Side-chain recognition between a minibinder and endoribonuclease YbeY

The target was endoribonuclease YbeY from Gammaproteobacteria.

Target sequence: MAIQMDVQFAEDLPETIEEPPSRSLLCSWAQAAWQGDESAEPVLSLRIVNLSESQQLNNDYRNKNKPTNVLSFPMQMESGFDESLMLSTMLGDLAICAEIVEKEADEQKKTLQEHWAHMVVHGMLHLQGFDHIEDEGALQMESLETQIMQQLGFSDPYLFNNPEKTSVTELKS

Starting minibinder sequence: RRILVTEYFNEAFRQIREFADERGLSEEEFAQIFLAVAAEIPGVQSDEELDELVRRKMEAFLQ

Computed backbone of the complex, before any changes:
């Protein structure tokens, strides 16, 4: 079944950035990152934001007064609710900062499309509960990210794991 | 300030639970209404839009 993704583009994105990916492309990348039951119809919101809105969200919900590349806000259902009674599962919210995606793609020598795809895949895994602070959880998530990115036809996002230069995306939740 | 979709899910859940409790609805009837609302929550952009969506689905259930 298909992921149901509501994509919103902020009206105040800077004119100096490249056009963000299409809704259909963003949805296809999110679909590739789904790890759950094929019969599920997961639902999420993706908002593409500028630096100011990224900073505001990060501050309001994470107490970090700085912008960041991707923020993930997983949905948490109330205790006692039987989710088996629903045909759809709300995963949560993603917010991706277009300006930071462009900056990081340039810094890391990645194509813009490749880096956008990684942000969507990374955020999708966070929404599904991958995000362990411990080394074991982090390695599992990065391995899965790499597998999905390669299935999409992209390079390993962690291929050049230099101790002094790492392209690892800062973990968000 | 942007309100997260997850916050709208929580508020809709509360409103529909209250409605269901007042009328003695089954868990299946509650889930039916909540699912109908949940499918449209990602497009909601204000508290007023949420309240109207929830009200509309609860009224539709009564018919």
């Amino acid at each position: 079944m298909a992921i149901q993704m509501d994509v919103q583009f902020a009206e105040d994105l800077p004119e100096t950035i490249e056009e963000p990916p299409s809704r259909s492309l963003l949805c296809s990348w999110a679909q590739a990152a789904w790890q759950g039951d094929e019969s599920a119809e997961p639902v999420l919101s993706l908002r593409i934001v500028n630096l100011s809105e990224s900073q505001q969200l990060n501050n309001d919900y994470r107490n970090k007064n700085k912008p960041t590349n991707v923020l993930s806000f997983p949905m948490q259902m109330e205790s006692g609710f039987d989710e088996s009674l629903m045909l759809s599962t709300m995963l949560g919210d993603l917010a991706i900062c277009a300006e930071i995606v462009e900056k990081e793609a340039d810094e890391q020598k990645k194509t813009l499309q490749e880096h956008w795809a990684h942000m969507v895949v990374h955020g999708m895994l966070h929404l599904q509960g991958f995000d362990h602070i411990e080394d074991e959880g982090a390695l599992q998530m990065e391995s899965l990210e790499t597998q999905i990115m390669q299935q999409l036809g992209f390079s390993d996002p962690y291929l050049f794991n230099n101790p002094e230069k790492t392209s690892v995306t800062e973990l968000k939740s | 300030r942007r309100i997260l979709v997850t916050e709208y899910f929580n508020e809709a859940f509360r409103q529909i639970r209250e409605f269901a409790d007042e009328r003695g609805l089954s868990e299946e009837e509650f889930a039916q209404i909540f699912l109908a609302v949940a499918a449209e929550i990602p497009g909601v952009q204000s508290d007023e839009e949420l309240d109207e969506l929830v009200r509309r689905k609860m009224e539709a259930f009564l018919q």

All structures and binding effects described here were predicted by computation, and none was measured.

1. L4R/L35F was likely detrimental to binding relative to the starting sequence. Binder Leu4, in the N-terminal loop, had rested against target Tyr61, Phe73 and Asp93, while Leu35 in helix 2 had only grazed the target. The design could not be placed reliably. A charge may have been unwelcome beside the aromatic rings, but the replacements were not separated.

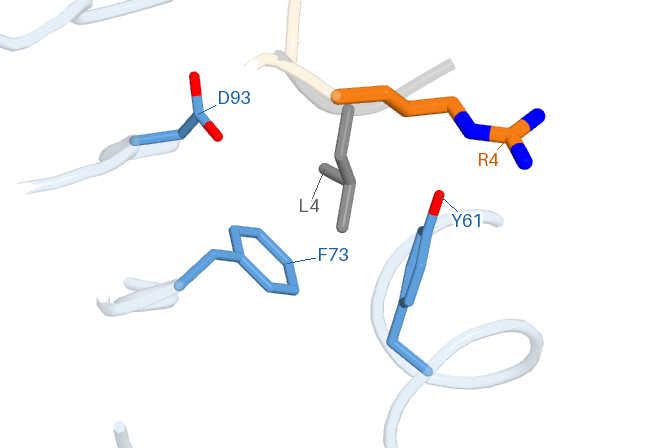
L4R is shown with the old side chain in gray, the new one in orange, and target Tyr61, Phe73 and Asp93 in blue. Dashes in these pictures mark polar contacts in a single prediction; only those that persist from model to model count as bonds in the text.

2. With L4Q/T6F, predicted affinity was lowered relative to the parent sequence, and the binding geometry was uncertain. Binder Thr6, in helix 1, had hydrogen-bonded to target Asp93 and lain against Met75 and Gly92. Exchanging its hydroxyl for a bulky ring, or making position 4 polar, could each have been responsible.

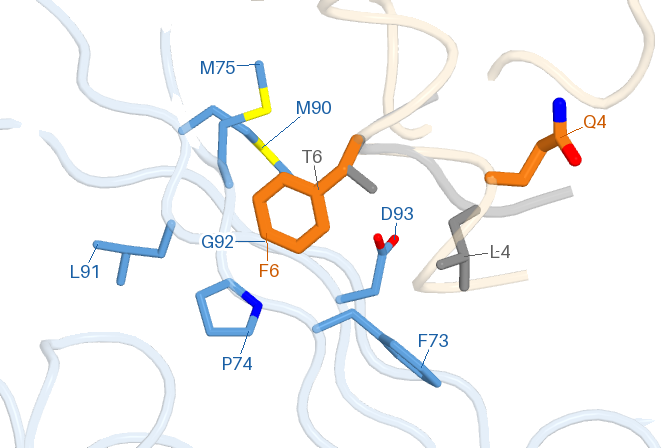
L4Q/T6F is overlaid on the parent pose near target Phe73, Met75, Gly92 and Asp93.

3. When introduced into the binder, F34I had little effect on predicted binding and was not retained. The smaller helix 2 side chain kept contact with target Met86 but lost Phe81, while binder Phe9 gained target Met77. An aromatic ring appeared dispensable here.

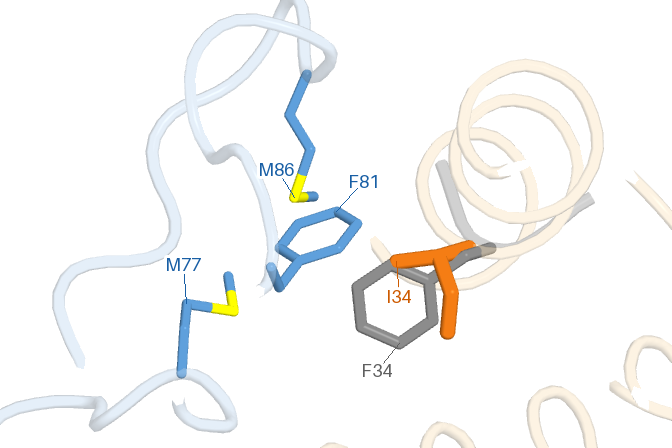
F34I is shown with target Met77, Phe81 and Met86.

4. T6N/E7H was likely detrimental to binding. In the parent sequence, Thr6 and Glu7 had hydrogen-bonded to target Asp93 and Tyr61, respectively. The new side chains were also polar but differed in shape and reach, which may have spoiled those bonds. No dependable model of the complex was available to confirm this.

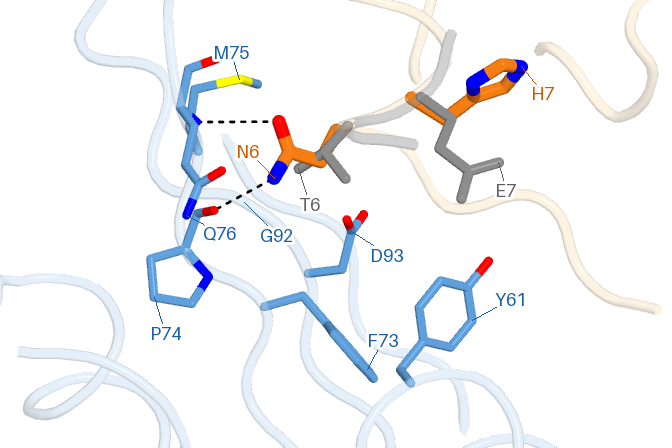
T6N/E7H is shown with target Tyr61, Met75, Gly92 and Asp93.

5. With L35N/P42L, predicted affinity was greatly raised, and this design became the parent sequence. Where binder Leu35 had only skimmed the surface, Asn35 hydrogen-bonded to the backbone of target Leu85 and Leu87 and lay against Met86 and Leu87. Binder Leu42, also in helix 2, met target strand residues Asp6 and Val43, as proline had. An amide plausibly suited the exposed backbone, although either replacement could have contributed.

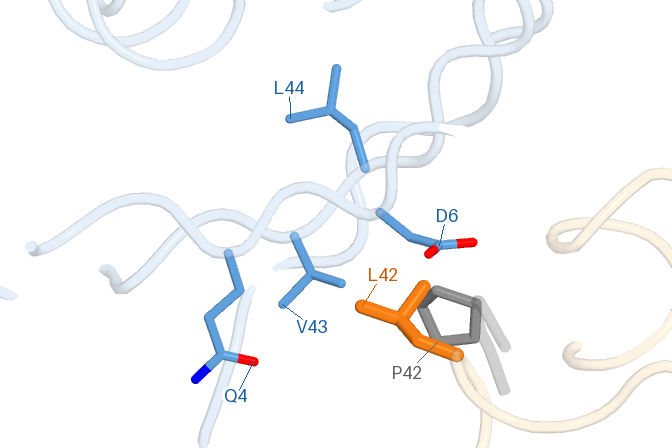
P42L is shown with target Gln4, Asp6, Val43 and Leu44.

6. Introducing L42A severely impaired predicted binding. Leucine had fitted against target Asp6 and Val43, whereas alanine scarcely reached them. This single replacement suggested that binder position 42 needed enough bulk to span the gap to the target's strands.

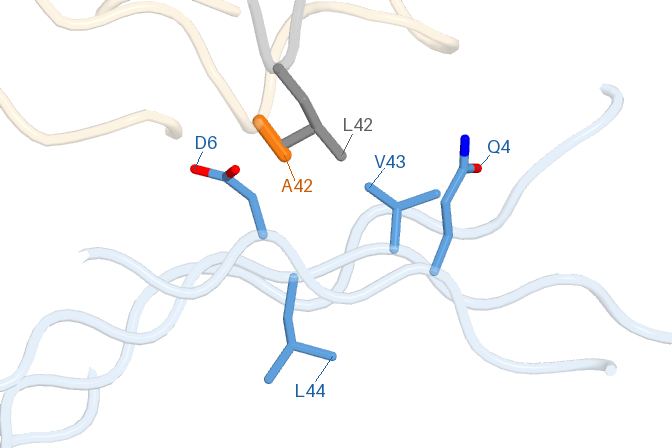
L42A is shown with target Gln4, Asp6, Val43 and Leu44.

7. I3P/V5M was likely beneficial for binding and was carried forward. Binder Ile3 had made no steady contact, but Pro3 and its loop neighbor Arg2 now formed backbone hydrogen bonds with target Arg47. At the start of helix 1, binder Met5 kept valine's contacts with target Ser45, Met90 and Asp93 and added Leu44 and Gly92. Proline may have stiffened the loop while methionine filled more space, but their shares were unresolved.

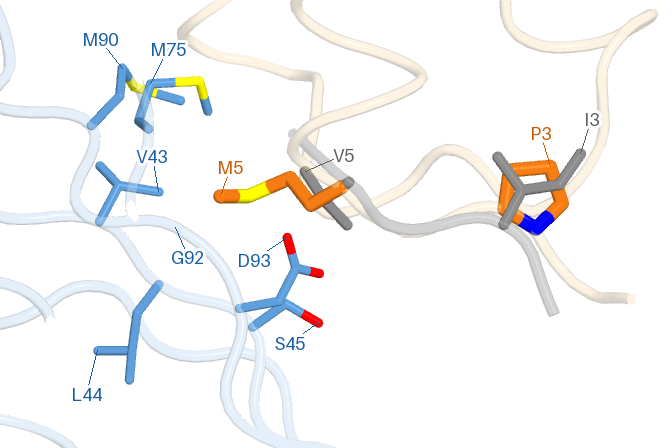
I3P/V5M is shown with target Leu44, Ser45, Met90 and Gly92.

8. With M5N/A31F, predicted affinity fell. Binder Asn5 kept the backbone bond to target Asp93 but lost methionine's packing. In helix 2, Phe31 extended alanine's contact with target Leu85 to Phe81, Asp82 and Met86. The binder shifted, however, and its loop lost the hydrogen bonds to target Gln8 and Arg47. The added surface apparently could not make up for these losses.

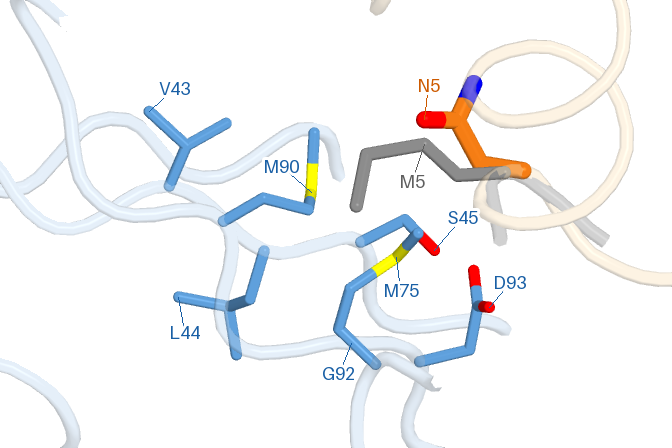
M5N is shown with target Leu44, Ser45, Met90 and Asp93.

9. M5I was likely neutral for binding, and methionine stayed. Binder Ile5 still met target Ser45 and Gly92, giving up Leu44 and Met90 while settling against Asp93. Binder Arg2 traded its bond to target Gln8 for a salt bridge with Asp6 and a hydrogen bond to Ser45. A different large nonpolar side chain thus seemed acceptable.

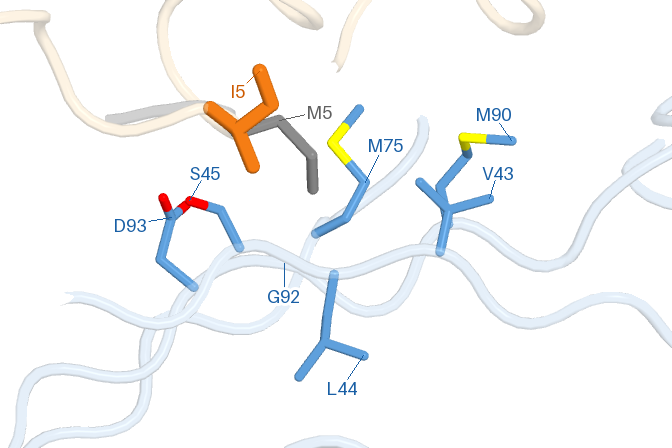
M5I is shown with target Ser45, Met90, Gly92 and Asp93.

10. With L4Q/F34W, predicted affinity was sharply lowered. Binder Gln4 left target Tyr61 and Phe73 to hydrogen-bond with Gln8. Binder Pro3 moved onto the vacated rings, and the loop's backbone bonds to target Arg47 disappeared. Since Trp34 touched target Met86 just as phenylalanine had, the rearranged loop seemed the likelier cause.

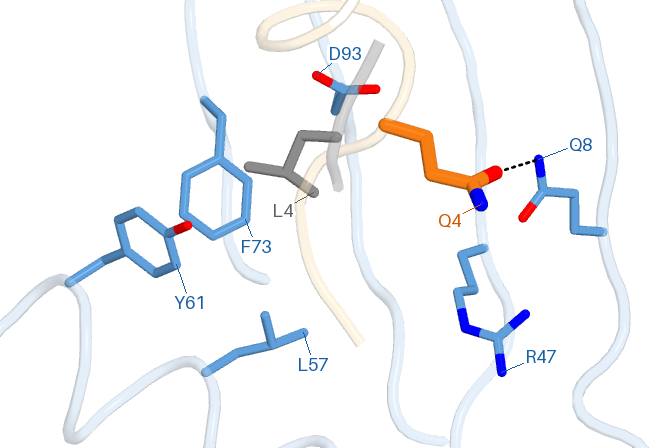
L4Q is shown with target Gln8, Arg47, Tyr61 and Phe73.

11. Introducing E7D left predicted binding about the same, and the parent sequence was kept. Binder Asp7 preserved the hydrogen bond to target Tyr61 and also leaned against that residue. The shorter carboxylate side chain appeared to have sufficient reach.

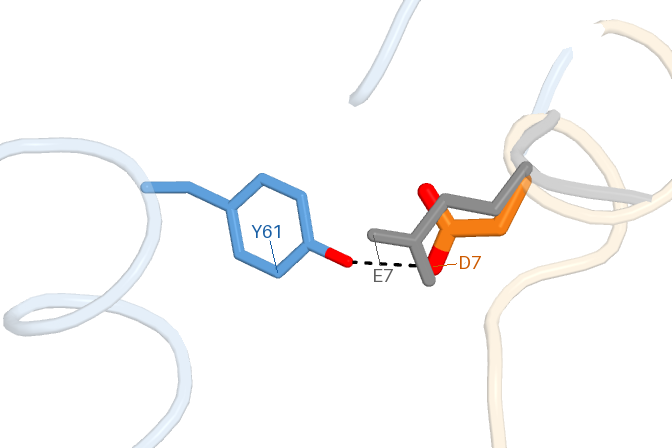
E7D is shown with target Tyr61.

12. E28R was likely neutral for binding and was not adopted. Both glutamate and arginine at this helix 2 position only brushed target Leu85. Tolerance of a charge reversal was consistent with a site on the rim of the interface.

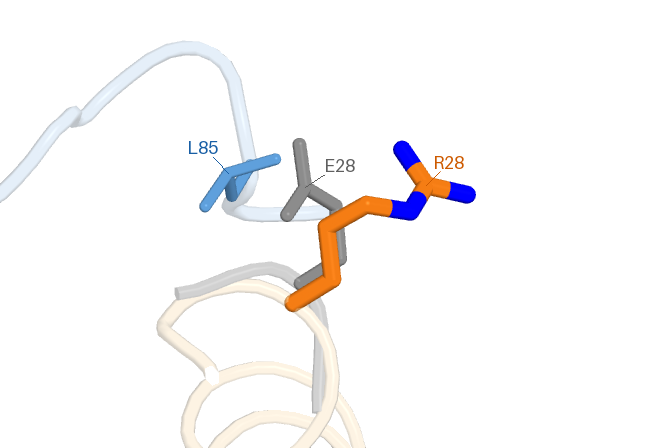
E28R is shown with target Leu85.

13. With T6L/F13I, predicted affinity was essentially unchanged, and neither replacement was kept. Binder Leu6 retained target Met75 and the backbone bond to Asp93, but lost Gly92 and the side-chain hydrogen bond. Binder Ile13, in helix 1, held target Met77 and Glu78 but not Phe81. New contacts may have compensated: binder Arg1 and Leu4 reached target Leu57, and binder Arg17 formed a salt bridge with target Glu78.

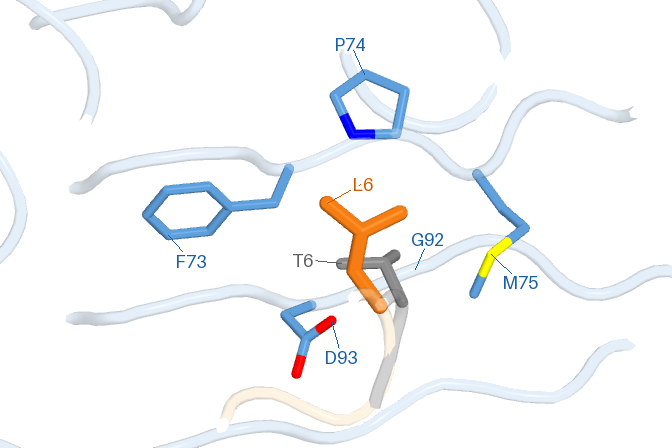
T6L is shown with target Met75, Gly92 and Asp93.

14. When introduced together, R1S/N35L strongly impaired predicted binding. Binder position 1 had little contact with the target before or after. Leu35 still touched target Met86, but its hydrocarbon side chain could not reproduce asparagine's bonds to the backbone of Leu85 and Leu87. That loss was the more plausible cause, though removal of the arginine's charge may also have mattered.

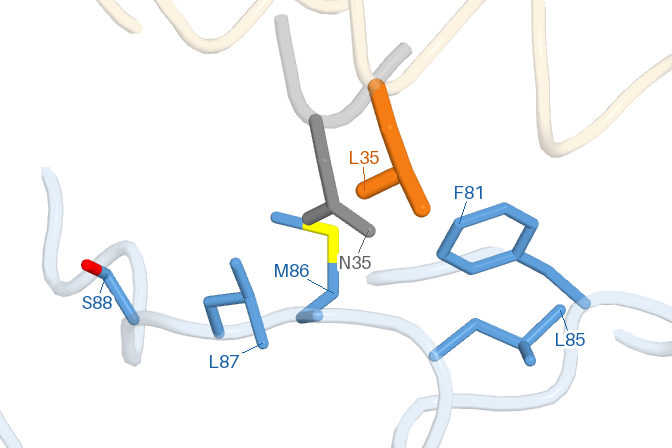
N35L is shown with target Leu85, Met86 and Leu87.

15. L4N was likely very detrimental to binding. Binder Asn4 lost target Tyr61 and Phe73 and kept only a glancing contact with Asp93, while the loop's hydrogen bonds to target Gln8 and Arg47 vanished. Because the replacement stood alone, it implied that leucine's hydrophobic fit against the rings also held the neighboring loop residues in place.

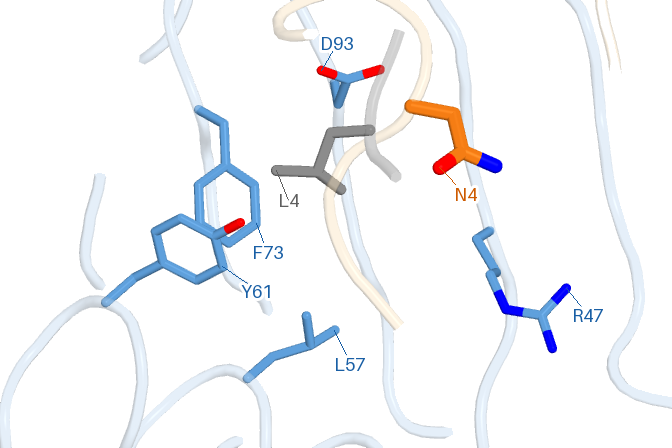
L4N is shown with target Arg47, Tyr61, Phe73 and Asp93.

16. With M5T/F13I, predicted affinity dropped steeply. Binder Thr5 hydrogen-bonded to target Ser45 and Asp93 but lost methionine's packing, Ile13 made only faint contact, and the loop released target Gln8 and Arg47. As F13I had been tolerated alongside T6L, suspicion fell on position 5, where new polar bonds seemed a poor substitute for nonpolar bulk.

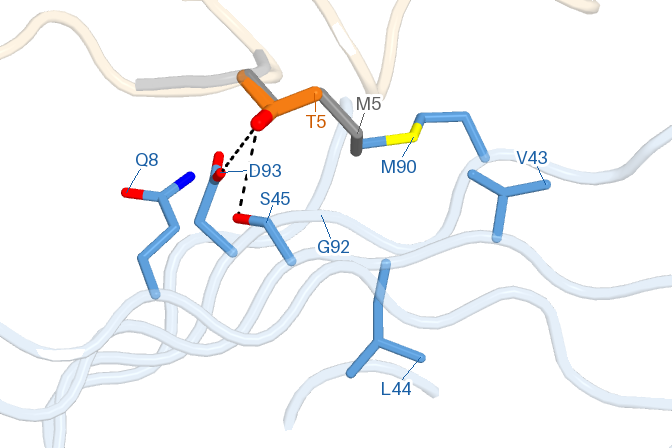
M5T is shown with target Ser45, Met90, Gly92 and Asp93.

17. Introducing F9M improved predicted binding, and the design became the parent sequence. Binder Phe9, in helix 1, had contacted target Met75, Met77, Met86 and Met90, whereas Met9 kept only Met75 and Met90. A flexible side chain may have fitted this methionine cluster more comfortably than a rigid ring, but the contacts alone did not explain the gain.

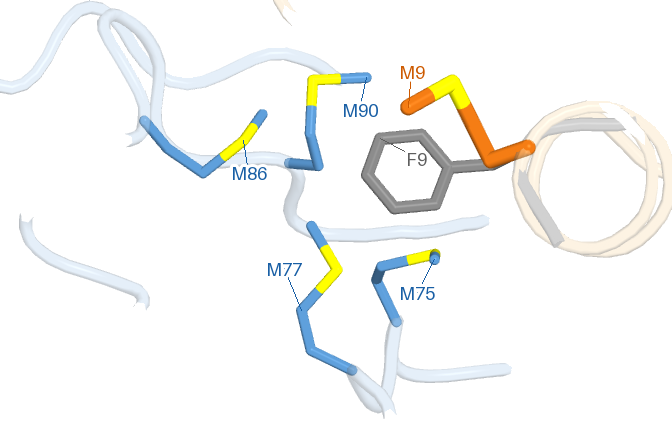
F9M is shown with target Met75, Met77, Met86 and Met90.

18. N10Y/N35D was likely neutral for binding and was not retained. Binder Asn10, in helix 1, had hardly engaged the target, whereas Tyr10 lay on target Met75 and hydrogen-bonded to the backbone of Pro74 and Gln76. Binder Asp35 kept the bond to target Leu87 and exchanged Leu85 for Ser88. The cost of stripping water from these polar groups may have offset the added contacts.

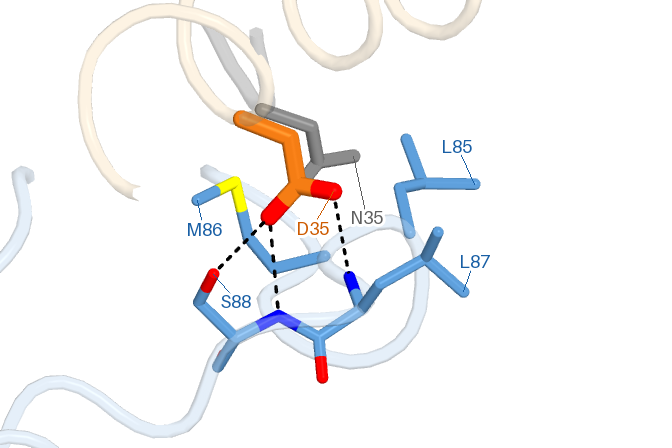
N35D is shown with target Leu85, Met86, Leu87 and Ser88.

The best overall was design 17, which carried I3P/V5M/F9M/L35N/P42L. Its interface was modelled with confidence, and it was predicted to bind far better than the starting minibinder.

Final sequence: RRPLMTEYMNEAFRQIREFADERGLSEEEFAQIFNAVAAEILGVQSDEELDELVRRKMEAFLQ

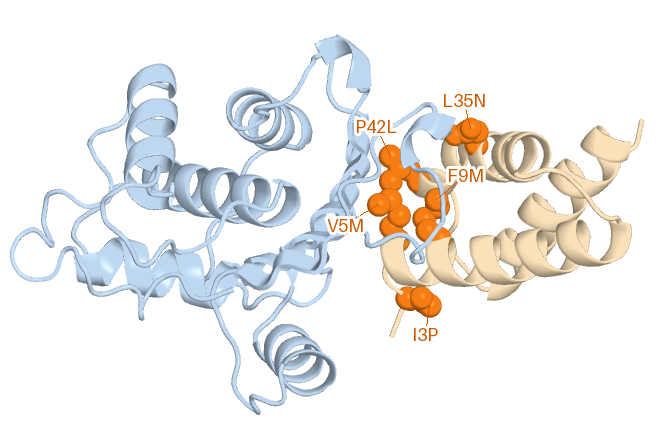
The final complex is shown with the target in pale blue, the binder in pale orange, and side chains that differ from the start as orange spheres.

The predictions favored a binder with nonpolar anchors: leucine at position 4 against target Tyr61 and Phe73, methionine or isoleucine at position 5 beside target Ser45 and Gly92, and leucine at position 42 against target Asp6 and Val43. Methionine was preferred to phenylalanine at position 9, facing target Met75 and Met90. The favored designs also had asparagine at position 35 to bond with the target backbone around Leu87, with aspartate tolerated alongside N10Y, and a Pro3-containing loop bonded to target Arg47, although neither feature was tested alone.

Binder positions 7, 28 and 34 each accepted a single replacement with little predicted effect. The choices to avoid were polar side chains at position 4, truncation to alanine at position 42 and, on the evidence of paired replacements, small polar residues at position 5 or hydrophobic ones at position 35. Extra hydrogen bonds were not rewarded when they came at the expense of a nonpolar anchor.